# A minibinder against the hydrophobic face of FliW

The binder covered a largely hydrophobic surface of the flagellar assembly factor FliW from an unclassified Candidatus Arthromitus, where strand residues lay among helices and loops bearing polar and charged side chains. All structures and binding effects were computed rather than measured, and may be mistaken.

Target sequence: MGEQMVLKNGSVVFEKGLPGFDGLKNFELVALEQVGFFNLSSSEQENISLLLIDPYIYFPNYEIEIDDSTTERLNIKDASDVLVLSVVTLNDDVEKITLNLRAPIIVNLTTGKCEQVILDREDYLVRQSLVVKRG

Starting 67-residue binder: PPDFDEKSPEFLQMRAVYLMQFMRENPEMGDEELIKKAEKKLAETEDEKEKAVYRSMIDLFKKRLNQ

Predicted complex (target, then binder):
């Protein structure tokens, strides 16, 4: 019914590897019950998983430009192919939970090809706090 | 004692997801109101992991309120 935008088995591939993870390439991307949250788990190594979030839910003015080389590598043909996700870094201290707005993961929903890209935006933080202390 | 590990990656993920969703659903709500809402959620659930999450939220909001 709406499966055209959803991978059939959740399998995704980082053909260039996922930075920081020893060249692991094959993952499962699974939407959580909470809207906008996803789990990215390695298909190659047990106990490797990341929490990802749709950054537009919390930062409606978030915007990215995907360069031509990335578009070609991911075989992106239409904006509707694209899902943009940010990595959440968990912490035992709730106030230290962060979201990486500087280096989102770009997913081609049609092909399952993924790449983490670094944006040329100095205003986007690698460690954007999700819990802001108010005075 | 709880029958699950509150330091496990799985629990920390659940806590983060619940907190972010809770704050999204209650925009611009002050900490006093957030505490009351979280206390209601705590009272409504029978799931021990959910209880631990809502207690963690209440502690966070009380800490912010006392600053």
């Amino acid at each position: 019914m709406g499966e055209q935008m959803v991978l059939k088995n959740g399998s995704v591939v980082f053909e260039k590897g996922l930075p920081g993870f020893d060249g692991l390439k094959n993952f499962e991307l699974v939407a959580l019950e909470q809207v906008g949250f996803f789990n990215l788990s390695s298909s190659e190594q047990e106990n490797i998983s990341l929490l990802l979030i749709d950054p537009y839910i919390y930062f409606p003015n978030y915007e990215i430009e995907i360069d031509d080389s990335t578009t070609e590598r991911l075989n992106i043909k239409d904006a509707s192919d694209v899902l943009v996700l940010s990595v959440v870094t968990l912490n035992d201290d709730v106030e230290k939970i962060t979201l990486n707005l500087r280096a989102p993961i770009i997913v081609n929903l049609t092909t399952g090809k993924c790449e983490q890209v670094i944006l040329d935006r100095e205003d986007y933080l690698v460690r954007q706090s999700l819990v802001v202390k108010r005075g | 004692p709880p029958d699950f590990d509150e330091k496990s990656p799985e629990f920390l993920q659940m806590r983060a997801v619940y907190l972010m969703q809770f704050m999204r659903e209650n925009p611009e709500m002050g900490d006093e109101e957030l505490i009351k809402k979280a206390e209601k959620k705590l009272a409504e659930t029978e799931d021990e992991k959910e209880k631990a999450v809502y207690r963690s939220m209440i502690d966070l909001f009380k800490k912010r309120l006392n600053q």

Binder helix 1 lay across target F37, L51, Y58, L90 and L130, while helix 3 met target E95 and V131. Each variant was built on, and compared with, the best design so far, called the template.

## Helices 1 and 3 on the central surface

The binder received L60M, and the predicted outcome was essentially no change in binding. Leucine in helix 3 had rested against target E95 and V131, whereas methionine met V94 and V131. The site appeared to accept either medium-sized nonpolar side chain, and the starting design stayed the template.

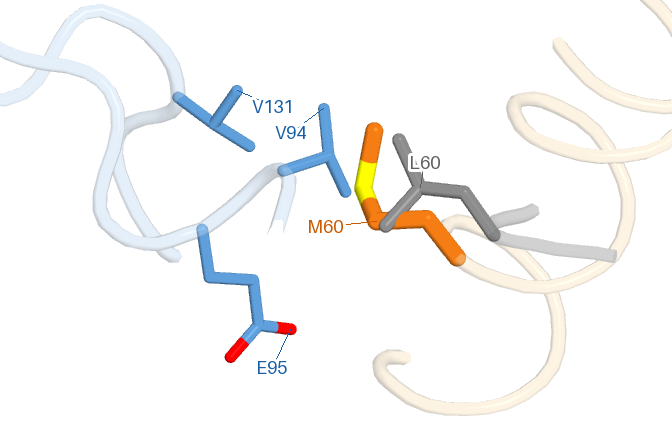
L60M beside target V94, E95 and V131, with the old side chain gray, the new one orange and target residues blue. The close-ups each come from a single predicted structure, whose polar contacts are dashed; the text counts only contacts that most of the models share.

Prediction placed K7A/A16K/V17G/K63M below the template. No reliable bound arrangement emerged. The replacements removed the lysines that paired with target D92 and E95, took away the valine covering target Q34, F37 and L51, and put a charge near target L51, L90 and I97. Any of these could have contributed.

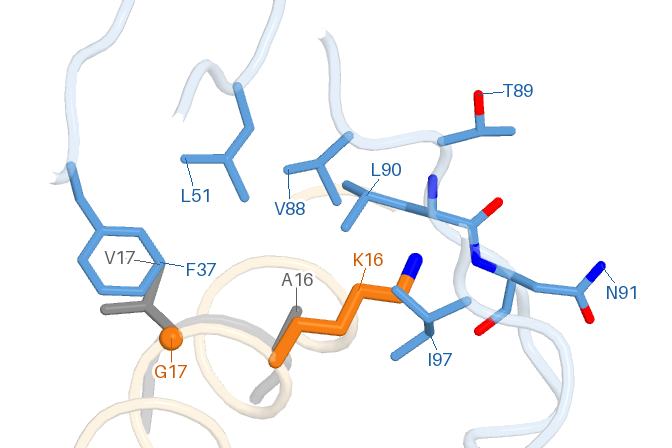
A16K and V17G laid onto the earlier design's pose, near target F37, L51, L90 and I97.

The L12I/A16L/Y18W/M23L variant showed better predicted binding and became the template. Binder A16 had only grazed the surface, but leucine reached target V94, I97 and L130, plausibly filling hydrophobic space. Binder I12 added target D92 to the existing L90 contact, L23 gained a backbone hydrogen bond with target R134, and W18, like the tyrosine before it, only brushed target Q34.

Elsewhere, binder L19 settled onto target V94 and V131, while binder R15 and R24 lost hydrogen bonds to the backbone of target N91 and V35, respectively. No single replacement could be credited.

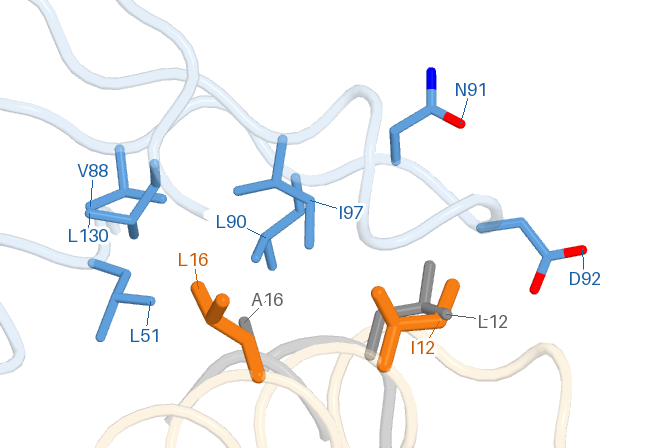
A16L and L12I among target L51, L90, D92, I97 and L130.

With R24Y, the design was predicted to be a better binder, and it became the template. Arginine had leaned on target V35; tyrosine covered both V35 and I57, and binder Q21 gained a hydrogen bond to the target V35 backbone. This nonpolar edge may have suited a ring better than a long, positively charged side chain.

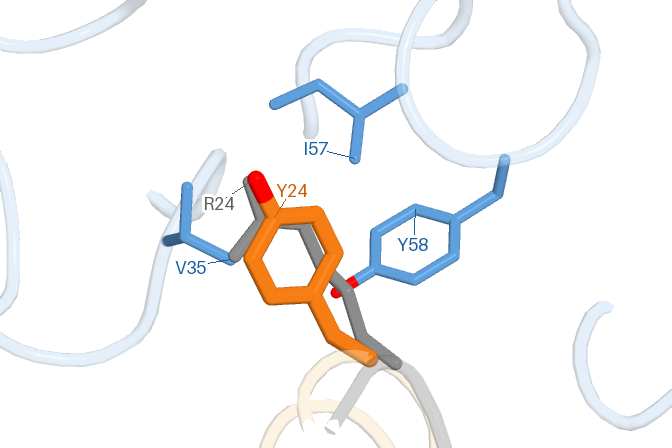
R24Y beside target V35, I57 and Y58.

## The patch around target V94, E95 and V131

Introducing I12R/P27E/E28A/L60Y gave a large decline in predicted binding. Binder R12 exchanged isoleucine's contact with target L90 for a salt bridge to D92, Y60 added contact with target V131, and neither E27 nor A28 engaged the target steadily. The salt bridge between binder K63 and target E95 disappeared, as did the backbone hydrogen bond between binder M29 and target R134. These losses may have outweighed the gains.

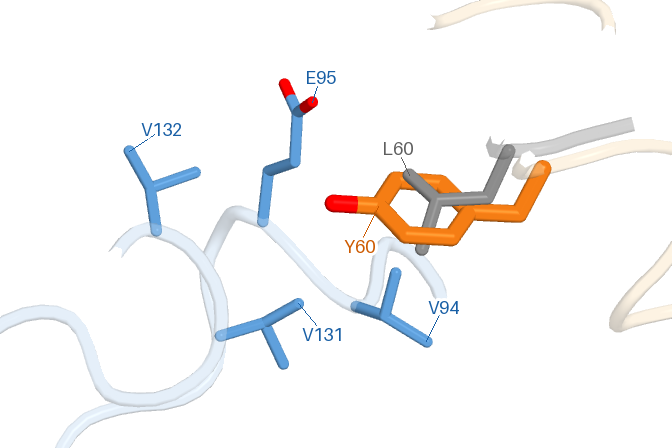
L60Y beside target V94, E95, V131 and V132.

In the modelled complex, L19H was a strongly affinity-reducing replacement. Leucine had spanned target V94 and V131, but histidine kept only V131. Binder L60 also lost target V94, and binder M29 lost its backbone hydrogen bond with target R134. A polar ring was probably a poor match for the valines, and the template kept leucine.

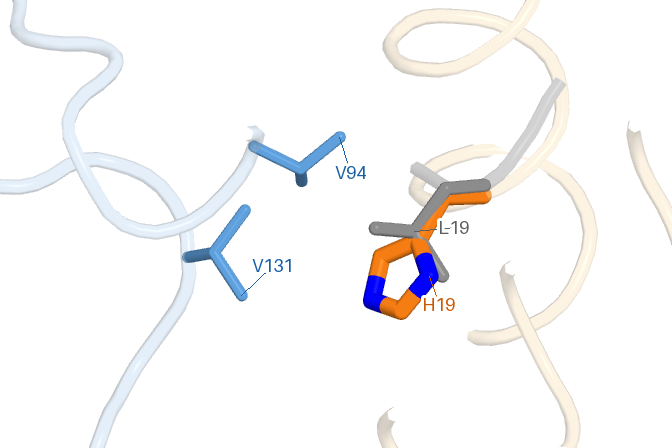
L19H beside target V94 and V131.

The replacement R64W was made, and the predicted outcome was an improvement in binding. Arginine had sat near the like charge of target R134. Tryptophan instead hydrogen-bonded to target E95 and lay along V131, V132 and K133, while binder L23, N26 and P27 gained backbone hydrogen bonds with target R134. Relief of repulsion and broader packing probably both helped. This variant became the template.

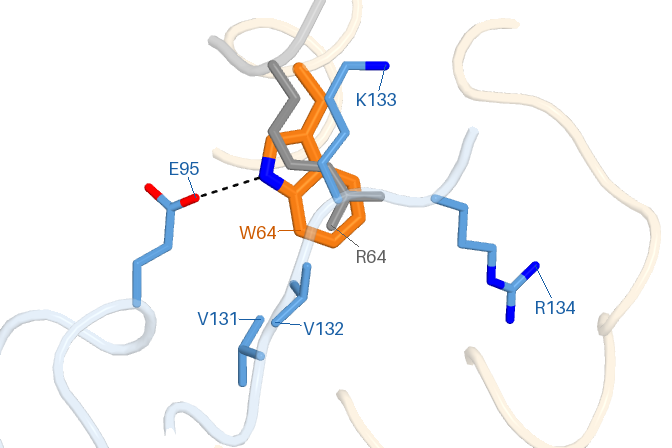
R64W beside target E95 and the stretch from V131 to R134.

## Helix 1 and the loop that follows it

I12F/L16F/V17S/M29Y was placed far below the template in predicted binding. Binder F16 kept leucine's partners and added target L51, I53 and V88. However, binder F12 lost target L90 and N91, S17 lost target L51, and Y29 lost the backbone hydrogen bond with target R134. Binder R15 also released the target D92 backbone. Extra central contact apparently did not offset the surrounding losses.

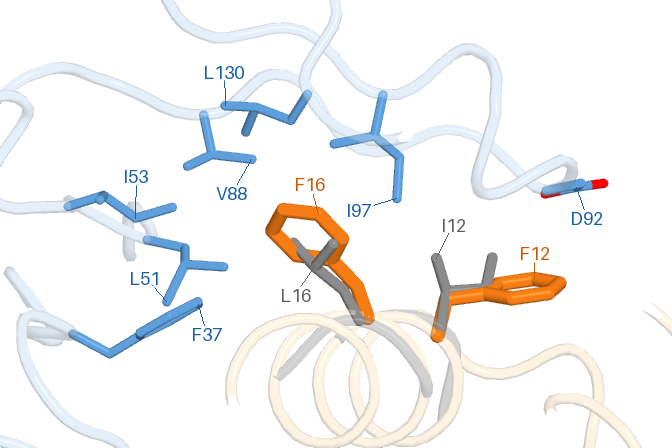
L16F and I12F among target F37, L51, I53, V88, D92 and I97.

The I12V variant showed essentially unchanged predicted binding. Valine gave up target N91 but still touched L90 and D92, suggesting that a smaller branched side chain sufficed against this loop. The template retained isoleucine.

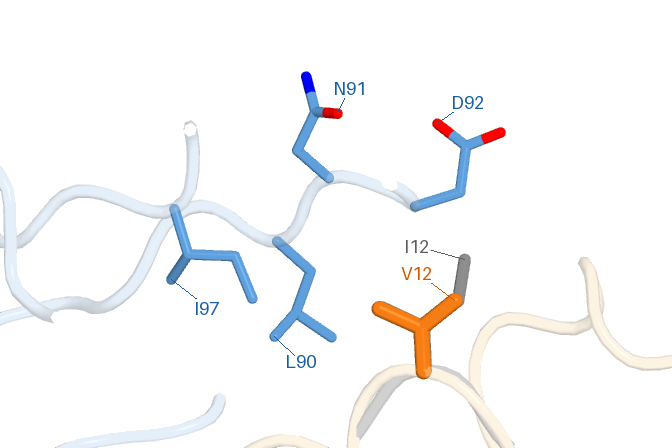
I12V beside target L90, N91, D92 and I97.

With K7A/L16F/V17I/Y24D, the binder was predicted to be on par with the template, which was kept. Binder K7 had only skimmed target D92, so alanine removed little. Binder F16 added target L51, I53, L90 and V131, and I17 preserved valine's contacts. Binder D24 traded target V35 and I57 for packing and a hydrogen bond with Y58, while binder Q21 lost its bond to the target V35 backbone. Gains and losses may have cancelled.

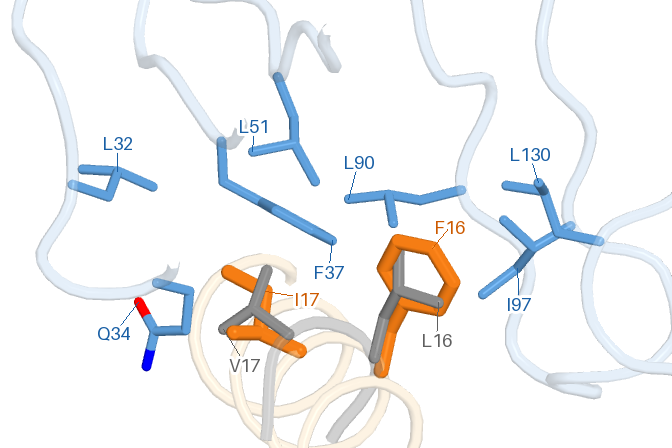
L16F and V17I among target Q34, F37, L51, L90, I97 and L130.

Introducing L19F/L23I/P27N/L60M produced a steep fall in predicted binding. Binder M60 kept leucine's contacts, but F19 lost target V94, as histidine had. The backbone hydrogen bonds from binder positions 23, 26 and 27 to target R134 also vanished. A poorly fitting ring at position 19 or a loop reshaped without its proline could have been responsible.

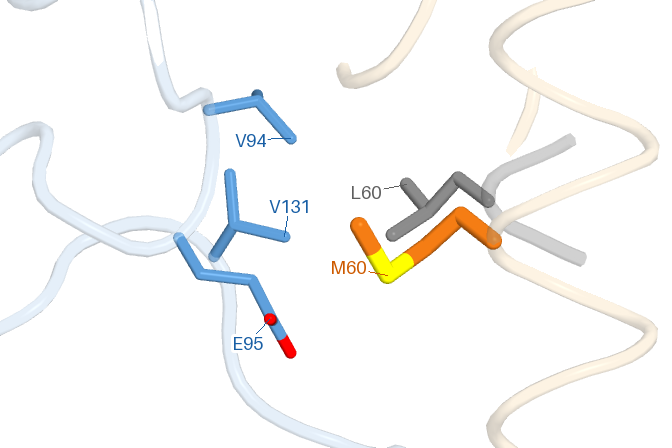
L60M beside target V94, E95 and V131.

M29E was an approximately affinity-neutral replacement in the computed complex and was not adopted. Both methionine and glutamate hydrogen-bonded to target R134 through the backbone, which probably explained the tolerance. The added negative charge formed no salt bridge.

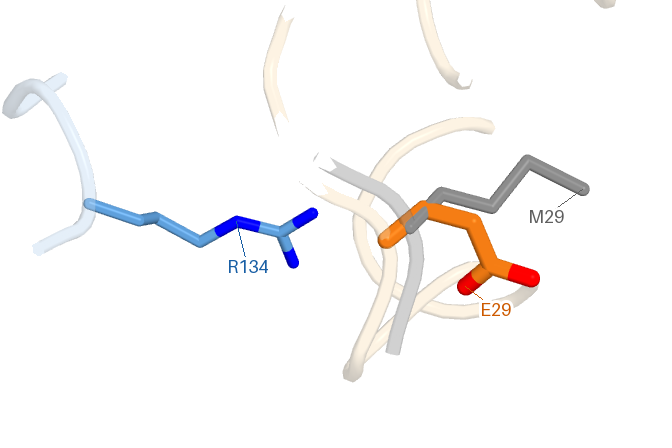
M29E beside target R134.

## The hydrophobic center and its rim

The binder received P9V/V17I/Q21V/L60R, and the predicted outcome was a large decline in binding. The complex could not be modelled with confidence, so no new contacts explained the result. Binder P9 had scarcely met target L90, and I17 had been tolerated in another combination. Valine could not reproduce the hydrogen bond from binder Q21 to the target V35 backbone, and R60 put a charge where leucine had met target V94 and E95.

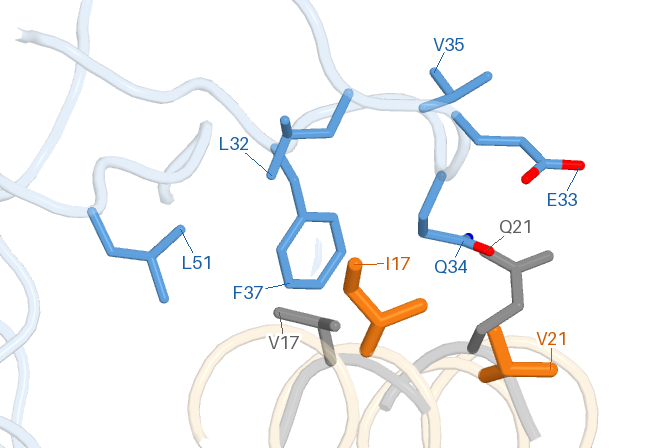
V17I and Q21V near target Q34, V35, F37 and L51.

Prediction placed L16G below the template. Leucine had nestled against target F37, I97 and L130, whereas glycine hardly reached I97. Binder I12, P27 and D31 also lost interactions with target L90, R134 and K133, respectively. Removing the side chain probably left hydrophobic space unfilled, and glycine may also have loosened the helix.

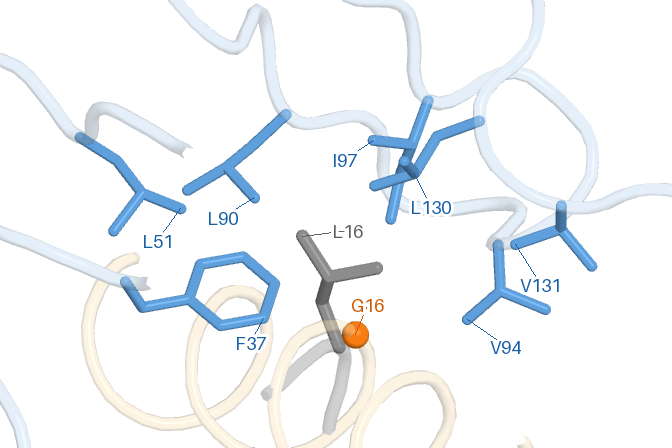
L16G among target F37, L51, L90, I97 and L130.

The Q13K/L16F/V17A/W64E variant showed much poorer predicted binding. Binder K13 retained target L51 and F16 again broadened its contacts, but A17 fell short of target L51. Binder E64 replaced tryptophan's hydrogen bond to target E95 with a nearby like charge and no longer covered V131 or V132. Repulsion and lost packing were plausible causes, though their shares could not be separated.

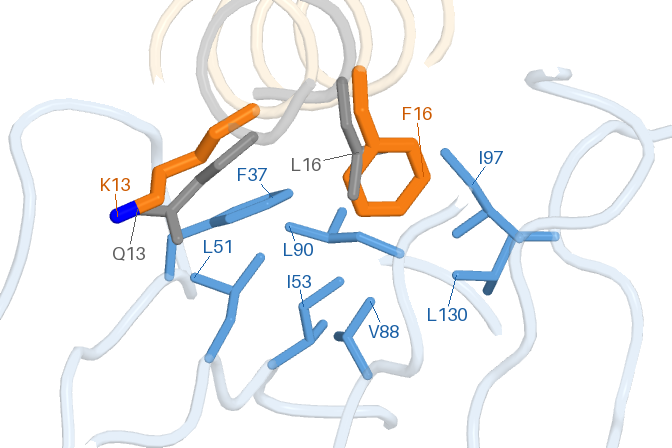
L16F and Q13K among target F37, L51, I53, V88, I97 and L130.

L16M/L19G/L23W/K63L was computed to be strongly affinity-reducing. Its placement on the target was too uncertain to assign contacts. In the template, binder L16 and L19 had covered the hydrophobic center, L23 had held target R134, and K63 had paired with target E95. Removing the side chain at position 19 and the charge at 63 were plausible liabilities, but neither was tested alone.

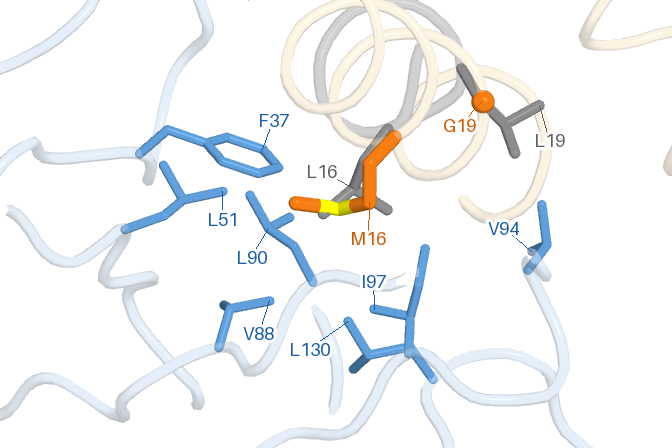
L16M and L19G near target F37, L51, V94, I97 and L130.

## The complete interface

The best design carried L12I/A16L/Y18W/M23L/R24Y/R64W. It was predicted to bind far better than the starting design, and its interface was modelled with confidence.

Final sequence: PPDFDEKSPEFIQMRLVWLMQFLYENPEMGDEELIKKAEKKLAETEDEKEKAVYRSMIDLFKKWLNQ

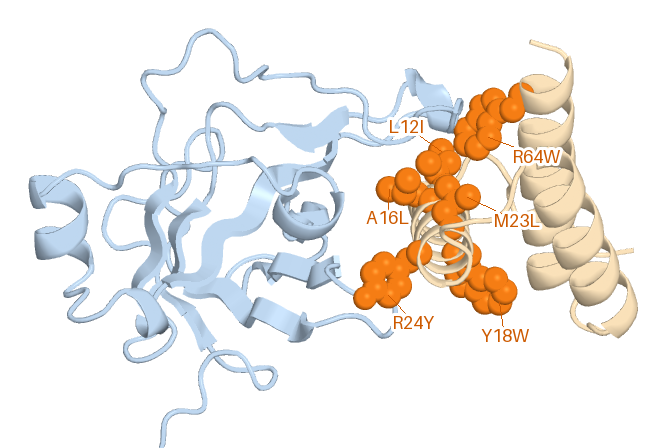
The final complex, with the target pale blue, the binder pale orange and side chains that differ from the start as orange spheres.

The predictions favored a nonpolar face on binder helix 1: leucine at 16 against target F37, I97 and L130, valine at 17 reaching target L51, leucine at 19 spanning target V94 and V131, and the unvaried M20 against target F37, Y58 and L130. Single replacements supported tyrosine over arginine at binder position 24, beside target V35 and I57, and tryptophan over arginine at 64, along target V131 to K133. Binder position 12 accepted isoleucine or valine, 60 accepted leucine or methionine in the starting design, and 29 accepted methionine or glutamate.

At the rim, the favored design paired binder K63 with target E95 and binder D31 with target K133, and offered backbone hydrogen bonds to target R134 from the end of helix 1 and the adjoining loop. The predictions argued directly against glycine at binder position 16 and histidine at 19. On the weaker evidence of combined replacements, they also disfavored shrinking position 17, placing phenylalanine or glycine at 19, replacing P27 or K63, putting tyrosine or arginine at 60, and setting a negative charge at 64 next to target E95.